# Editing a nanobody against an anti-sigma factor antagonist

The target was an anti-sigma factor antagonist from Planctomycetia, possibly a single domain of the full protein. The binder was a 125-residue nanobody.

Target sequence: MSSYQHFEVSESGDVSIVNFKSDRIMEADMIDELGGELIQLADTDTSKVLLDFSNIAFLSSAALSRLIVMHKHCLANTVSLKLSGMTSDIEKVFTVTRLNTLFDIHAEQAGALASF

Starting nanobody: QVQLVESGGGVVQTGDSLMLSCTVSGHTFSILAMGWFRQTPRKQREFVAAINTVFDSTIYGNSVKGRFTVSRDNAKNMVYLRMNSLKPEDTAVYFCAVDDNLLDDRSDPNEYSYWGQGTQVTVSS

Folding the sequences together gives this model.
């Protein structure tokens, strides 16, 4: 299993859980590297990925663009993608951009895991 | 190498319709923004229309609103501009542009990273 620079991966059953190392996803180089690593994870033999946002305080529009790219990639490769643990500030970012209609978002990790 | 190729330009009469196409190839990224701009000699590029690839959300420049329609074909990586009720003022070189981010201002040409070489549209009186 590859070591990732911008997140750690843990397993719950057959679900790969992404835990971000930084609370702020806003710098261009970091965003490009993170986006590539998310695609790399989706290209492994995993079929279920959960992104945990519980420690995320900031997302830039460029970061949202990388999540959209990951979503499209997961759909194309039959990978189930879920998001969980957002603060109310982060939830508002998704609602204002209408991205809450694109992603499968859960309030808590346990609920997301049960829904796979 | 990323290439954007516009086609469908030409000479038409006032009141005619024309459809421009732009094909994007050679890219290794997902396209999230697509736009059309136009330019006449000695003028800055004018925003014409844009569409995003997530929700097919469109915006139009004031001078073309109600007459032009932007659309796309995701499977073919193509963006289209249908131009109805053409006027001599629409005479310009038309450029397509794309970007791999959702843009903060889709009407700003400086936000687009990749550009075509342009196609001439000439509308006679």
């Amino acid at each position: 299993m590859s070591s990732y620079q911008h997140f750690e991966v843990s397993e719950s059953g057959d679900v790969s859980i992404v835990n971000f190392k930084s609370d702020r996803i806003m710098e261009a180089d970091m965003i490009d590297e993170l986006g590539g690593e998310l695609i790399q994870l989706a290209d492994t033999d995993t079929s279920k990925v959960l992104l945990d946002f519980s420690n995320i305080a900031f997302l830039s529009s460029a970061a949202l663009s990388r999540l959209i790219v990951m979503h499209k990639h997961c759909l194309a490769n039959t990978v189930s993608l879920k998001l969980s643990g957002m603060t109310s500030d982060i939830e508002k970012v998704f609602t204002v951009t209408r991205l809450n209609t694109l992603f499968d978002i859960h309030a808590e990790q346990a609920g997301a895991l049960a829904s796979f | 190498q990323v290439q954007l190729v516009e086609s469908g330009g030409g000479v038409v009469q006032t009141g005619d319709s024309l459809m421009l196409s732009c094909t994007v190839s050679g890219h290794t990224f997902s396209i999230l923004a697509m736009g059309w701009f136009r330019q006449t000699p000695r003028k800055q590029r004018e925003f014409v229309a844009a569409i995003n690839t997530v929700f097919d959300s469109t915006i139009y420049g004031n001078s073309v609103k109600g007459r032009f329609t932007v659309s796309r074909d995701n499977a073919k990586n193509m963006v289209y501009l249908r131009m109805n009720s053409l006027k001599p003022e629409d005479t310009a070189v038309y450029f397509c542009a794309v970007d791999d981010n959702l843009l903060d201002d889709r009407s700003d040409p400086n936000e687009y990273s990749y550009w075509g070489q342009g196609t001439q549209v000439t509308v006679s009186s």

The site was mostly helical, covering one stretch of the target from S61 to A76 and another from T97 to L102, with R98 in a loop. Numbering runs sequentially along each chain, without an antibody scheme. All structures and rankings here came from computational prediction, and none from experiment.

At the start, the nanobody's CDR1 loop lay against target S65 and V69, CDR2 reached I68, K72, R98 and L99, and CDR3 met S65, R66 and I68. Each mutant carried two nanobody edits and was compared with the running best, initially this starting design.

## L32M and F55Y

Combining L32M with F55Y ranked worse than the start. In CDR1, L32 had rested against target S65, while F55 in CDR2 lay against target R98 and L99. Methionine is more flexible than leucine, and tyrosine adds a polar hydroxyl. Either might have disturbed the fit, but the mutant could not be placed reliably.

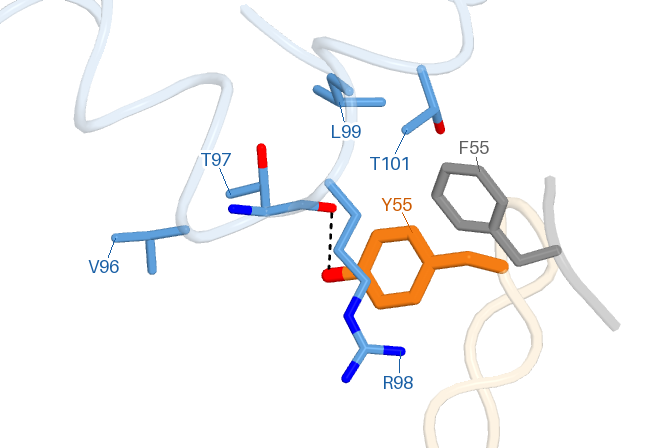
F55Y near target T97, R98 and L99, with the old side chain gray, the new one orange and target residues blue. Each close-up shows one of several predicted models, with close polar atoms joined by dashes; the text counts only contacts that most of the models share.

## F29M and S57D

The mutant with F29M and S57D ranked far better and became the running best. Neither original residue had held a consistent contact. Now M29 in CDR1 lay against target K72 and made a backbone hydrogen bond to it, while D57 in CDR2 formed a salt bridge with target R98.

Nanobody I31 also gained a backbone hydrogen bond to K72, and L32 reached target I68, although D100 lost its salt bridge to target R66. Methionine plausibly suited lysine's long hydrocarbon stem, and aspartate complemented arginine's charge, but their contributions could not be separated.

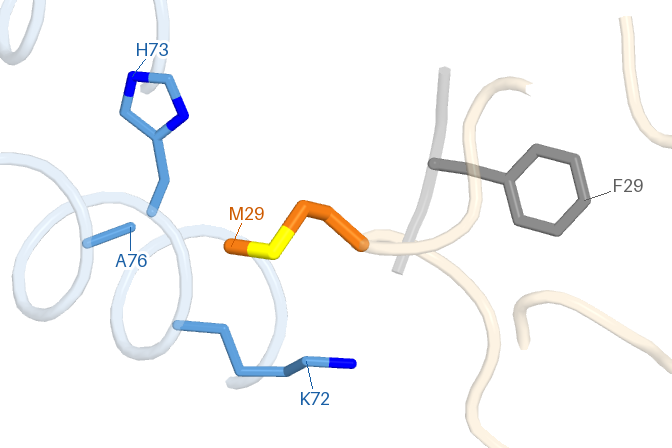
F29M beside target K72, H73 and A76, with the old binder overlaid on the new pose.

## L102N and D104E

L102N with D104E ranked far worse. Nanobody L102, in CDR3, had pressed against target I68 and hydrogen-bonded to S65 through its backbone, whereas D104 only grazed target S61. No dependable pose emerged. Putting polar asparagine beside a greasy isoleucine seemed the likelier problem.

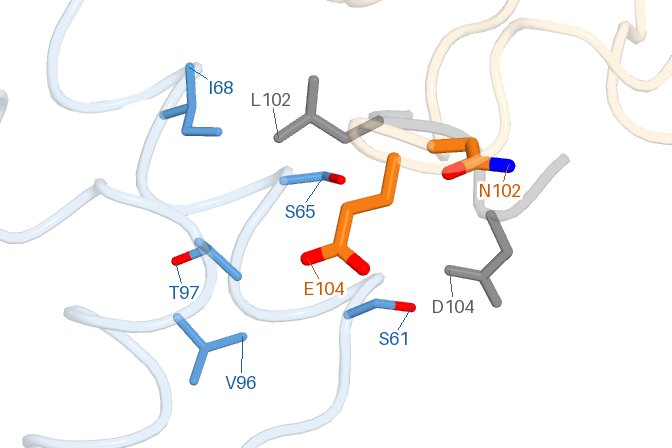
L102N and D104E near target S61, S65 and I68.

## D100L and L102P

The CDR3 pair D100L and L102P also ranked far worse, leaving the pose unresolved. Nanobody D100 and L102 had made backbone hydrogen bonds to target R66 and S65, respectively. Proline lacks an amide hydrogen and restricts the backbone, so it may have distorted the loop, while leucine removed a negative charge near R66.

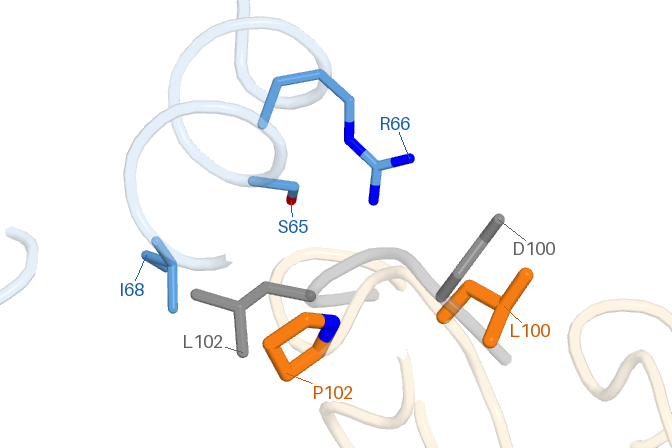
D100L and L102P alongside target S65, R66 and I68.

## D57W and N101D

With D57W and N101D, the ranking was far worse. Tryptophan could not reproduce D57's salt bridge to target R98. In CDR3, N101 had touched target S65 and hydrogen-bonded to R66. Aspartate might seem a natural partner for that arginine, but the mutant had no trustworthy pose to show such a pairing.

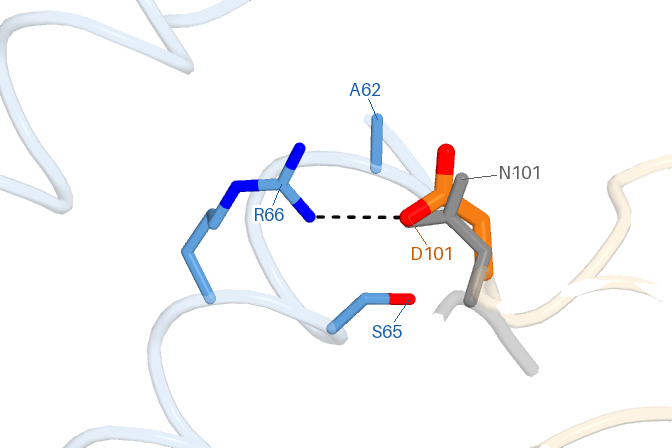
N101D among target A62, S65 and R66.

## D57E and D100T

D57E plus D100T ranked worse. E57 kept the salt bridge to target R98 and also leaned against it, and T100 kept the backbone hydrogen bond to target R66. The losses were in CDR1, where M29 gave up its contacts with target K72 and I31 lost its backbone bond there. A small shift of the whole nanobody could explain this distant effect.

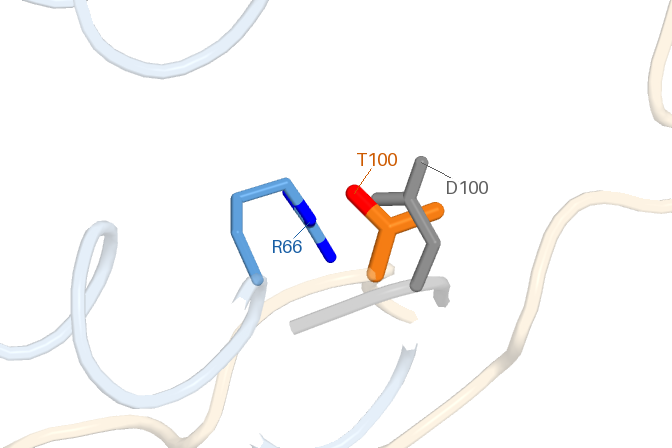
D100T next to target R66.

## F55V and D104S

Pairing F55V with D104S ranked far worse and gave no reliable placement. Valine is hydrophobic but probably too short to cover target R98 and L99 as the phenylalanine ring had. D104 had only skimmed target S61, making its replacement the less obvious cause.

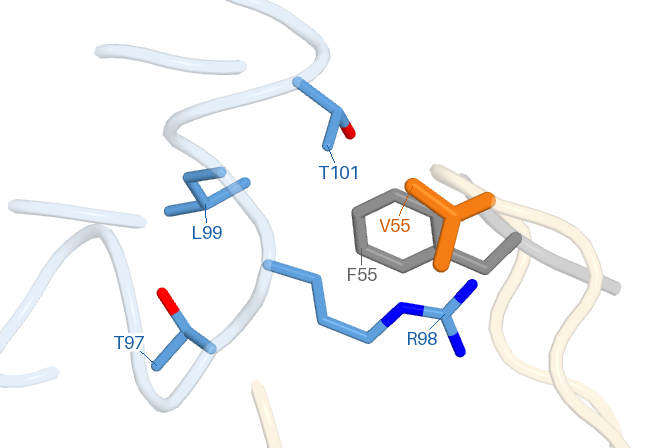
F55V facing target T97, R98, L99 and T101.

## L32F and L102I

The L32F and L102I mutant ranked far worse. Both nanobody leucines had contacted target I68 and S65, and both replacements stayed hydrophobic, yet the pose became uncertain. Shape may have mattered here, since phenylalanine is bulkier and isoleucine branches closer to the backbone.

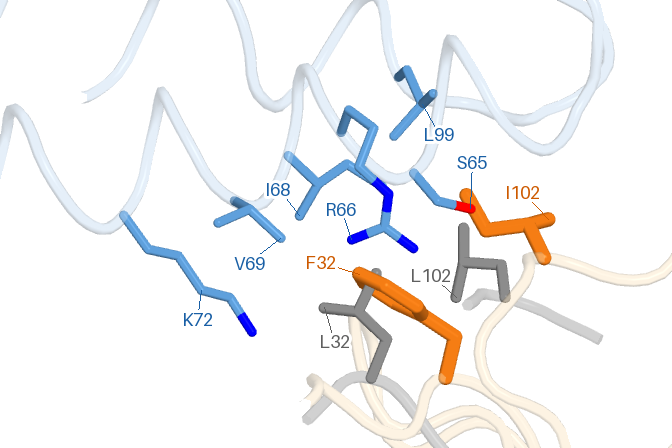
L32F and L102I around target S65, I68 and V69.

## V54R and L102F

V54R together with L102F ranked far worse, and the nanobody adopted a different pose. V54 in CDR2 had sat against target I68, but R54 merely brushed target V96. F102 spread across target S61, L64, S65, I68 and T97, without leucine's backbone bond to S65. That broader contact apparently did not compensate for the rearrangement.

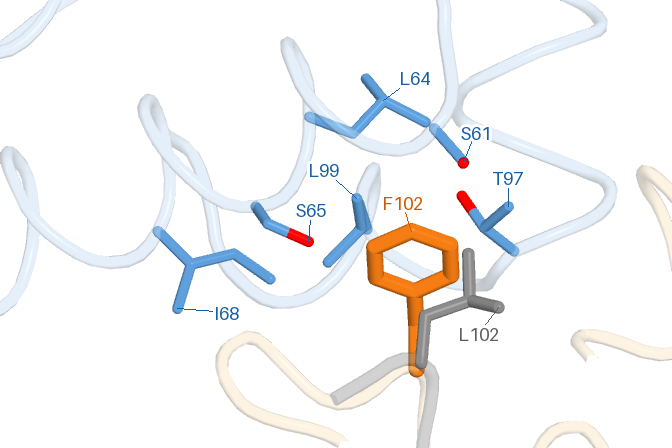
L102F with target S61, L64, S65, I68 and T97, the old binder superimposed on the new pose.

## L32N and D100Q

Introducing L32N and D100Q ranked far worse, with no convincing docked structure. Asparagine put a polar amide where L32 had met target S65 and I68, probably a poor match for the isoleucine. Glutamine could in principle have kept D100's backbone bond to target R66, but it removed the charge.

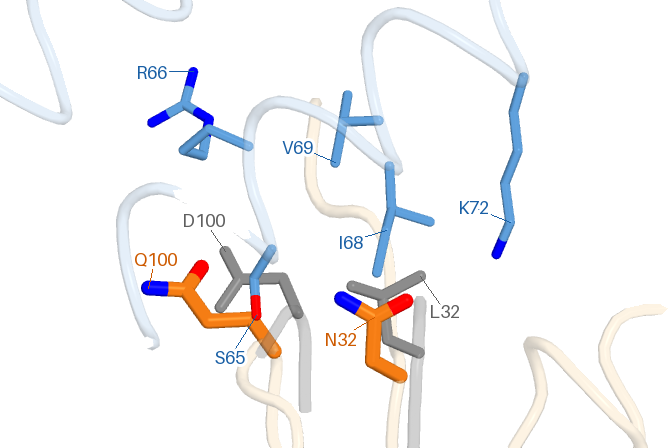
L32N and D100Q near target S65, R66 and I68.

## T28S and T53V

T28S and T53V, though modest edits, ranked far worse and left the placement in doubt. In the running best, T28 in CDR1 and T53 in CDR2 made only glancing contact with target K72, which did not explain the result. T53 had hydrogen-bonded to K72 in the starting design, so its hydroxyl may still have mattered.

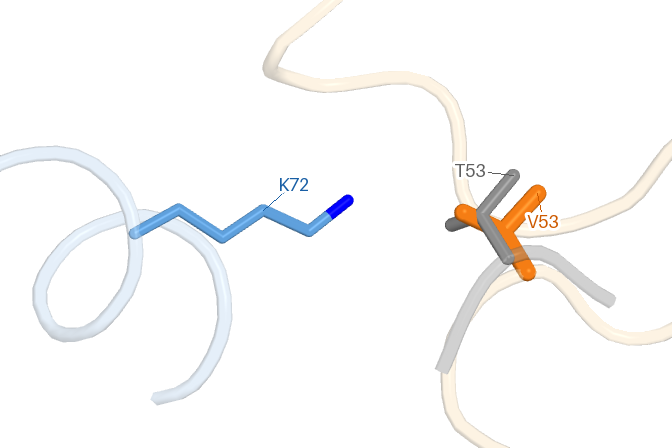
T53V beside target K72.

## F55Y and D100A

F55Y combined with D100A ranked far worse. The mutant added a hydroxyl to the ring lying against target R98 and L99, and removed the acid near target R66. Without a credible pose, neither edit could be singled out.

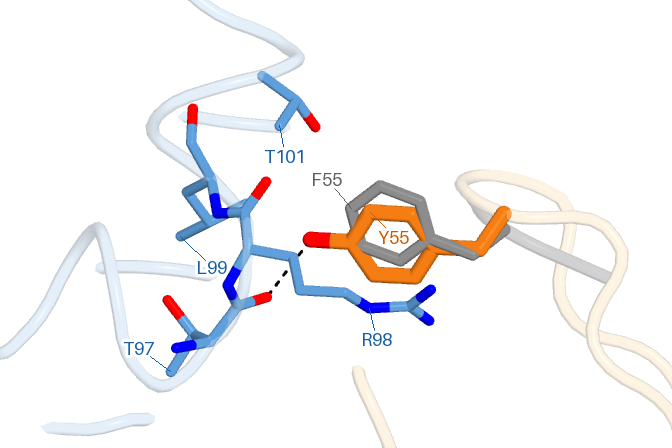
F55Y by target T97, R98, L99 and T101.

## D104N and Y112W

The CDR3 edits D104N and Y112W ranked better and were carried forward. Neither new residue made a persistent target contact, and D104's faint touch on target S61 disappeared. Instead, nanobody N101 and L103 settled against S61, with N101 hydrogen-bonding to it and giving up its bond to target R66. The benefit was probably indirect, through the loop's shape.

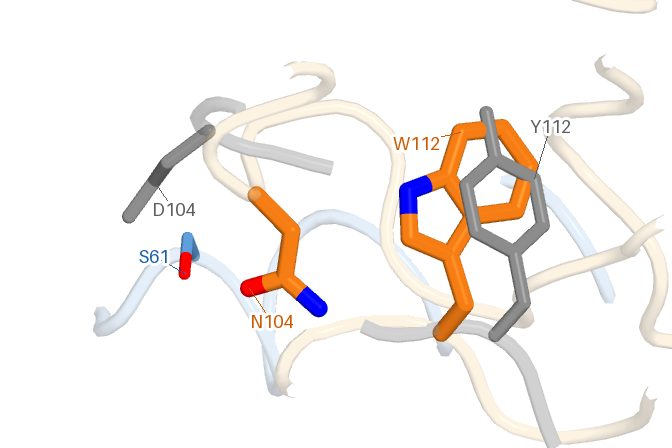
D104N and Y112W, shown with target S61.

## L32D and D100E

Against this new running best, L32D with D100E ranked far worse and yielded no secure pose. Aspartate placed a charge where L32 had met hydrophobic target I68. D100 by now had its salt bridge to target R66 again, alongside the backbone bond, and glutamate preserved the charge but lengthened its reach.

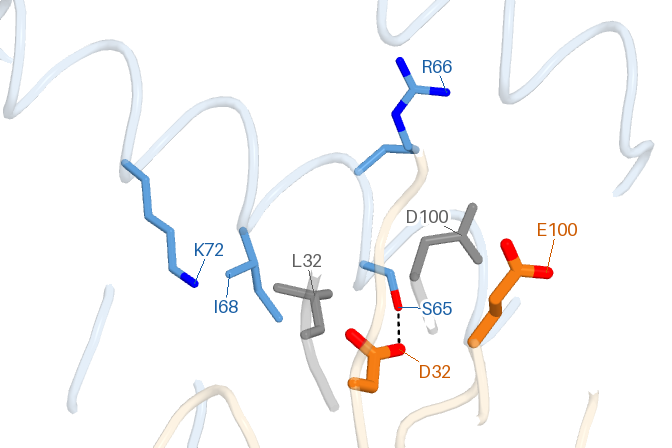
L32D and D100E close to target S65, R66 and I68.

## S30I and F55Y

The ranking was far worse for S30I with F55Y, and the pose was unreliable. S30 in CDR1 had lightly touched target R66 and V69, so isoleucine may have crowded that edge. Tyrosine again altered the ring facing target R98 and L99.

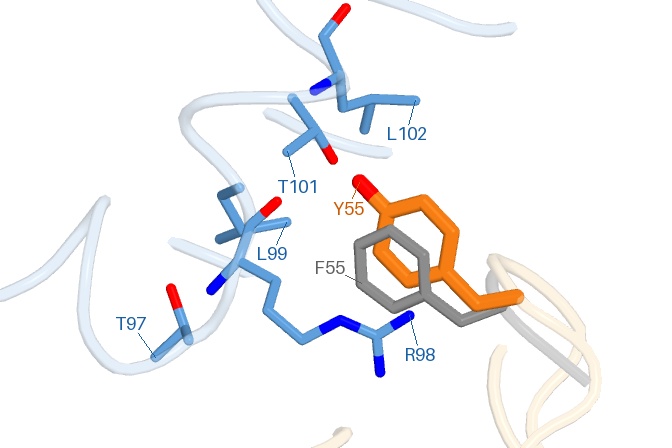
F55Y near target R98 and L99, with the mutant overlaid on the earlier design's pose.

## V54L and F55Y

The neighbouring edits V54L and F55Y ranked worse. L54 kept valine's contact with target I68. Y55 stayed against target R98 and hydrogen-bonded to the backbone of T97 and R98, but lost L99, while nanobody D100 lost its backbone bond to target R66. The hydroxyl may have drawn the ring away from its hydrophobic partner.

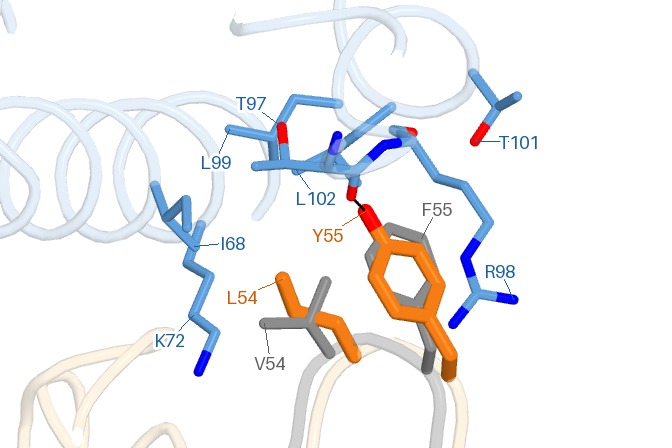
V54L and F55Y with target I68, T97, R98 and L99.

## I31V and L103F

I31V with L103F ranked better, giving a new running best. In CDR3, F103 kept leucine's contacts with target S61 and T97 and extended to L64, suggesting room for a larger hydrophobic group. In CDR1, I31 had by then only grazed target K72, whereas V31 made a backbone hydrogen bond to it.

Nanobody L32 also reached target V69, and N101 gained a hydrogen bond to target S65 while easing its packing against S61. Either edit could have contributed.

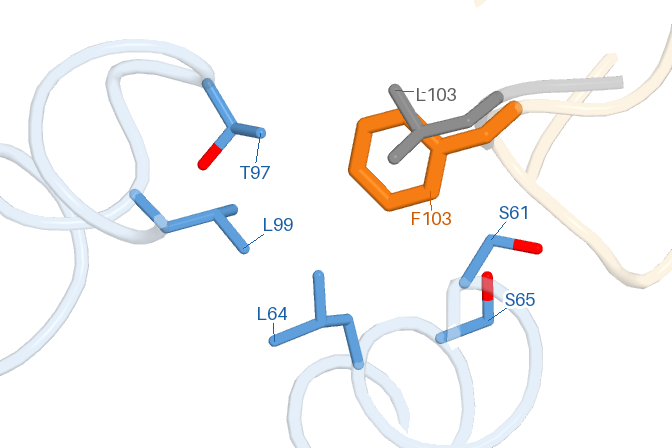
L103F amid target S61, L64, S65 and T97.

## M29S and D100H

Finally, M29S with D100H ranked worse. S29 only skirted target V69 and K72, losing methionine's packing and backbone bond to K72, and V31 lost its bond there too. H100 retained the backbone bond to target R66 but not aspartate's packing or salt bridge. The loss of grip on both basic residues probably explained the drop.

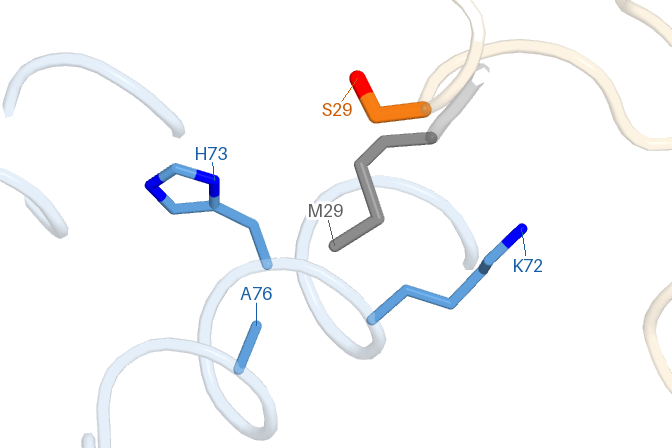
M29S next to target K72, H73 and A76.

## The resulting design

The overall best carried F29M, I31V, S57D, L103F, D104N and Y112W. It ranked far better than the start, with a confidently predicted interface.

Final nanobody: QVQLVESGGGVVQTGDSLMLSCTVSGHTMSVLAMGWFRQTPRKQREFVAAINTVFDDTIYGNSVKGRFTVSRDNAKNMVYLRMNSLKPEDTAVYFCAVDDNLFNDRSDPNEWSYWGQGTQVTVSS

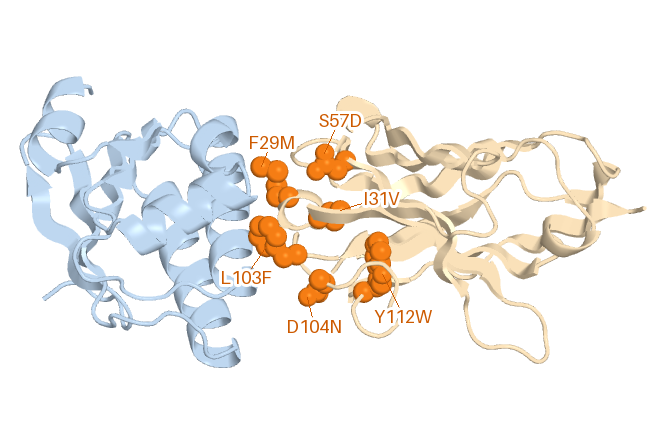
The final complex, with the target pale blue, the nanobody pale orange and side chains that differ from the start as orange spheres.

## What this target wants from a binder

The predictions favored a hydrophobic centre, with nanobody L32, V54 and L102 gathered around target I68. Aromatic rings flanked it: F55 against target R98 and L99, and F103 against target S61, L64 and T97.

Around that centre, the target's basic residues each had a partner. Nanobody D57 paired with R98 and D100 with R66, while K72 met the M29 side chain and the backbones of M29 and V31. The neutral amide of N101 suited the target's serines, S61 and S65.

Because edits came in pairs, the cautions are inferences. Every mutant that replaced nanobody L32, F55, D100 or L102 ranked lower, even with conservative substitutions. The predictions thus argued against polar or reshaped side chains around target I68, a hydroxyl or a small residue at nanobody position 55, and changes to either aspartate. They favored keeping that core intact and refining its edges, where all the retained edits lay.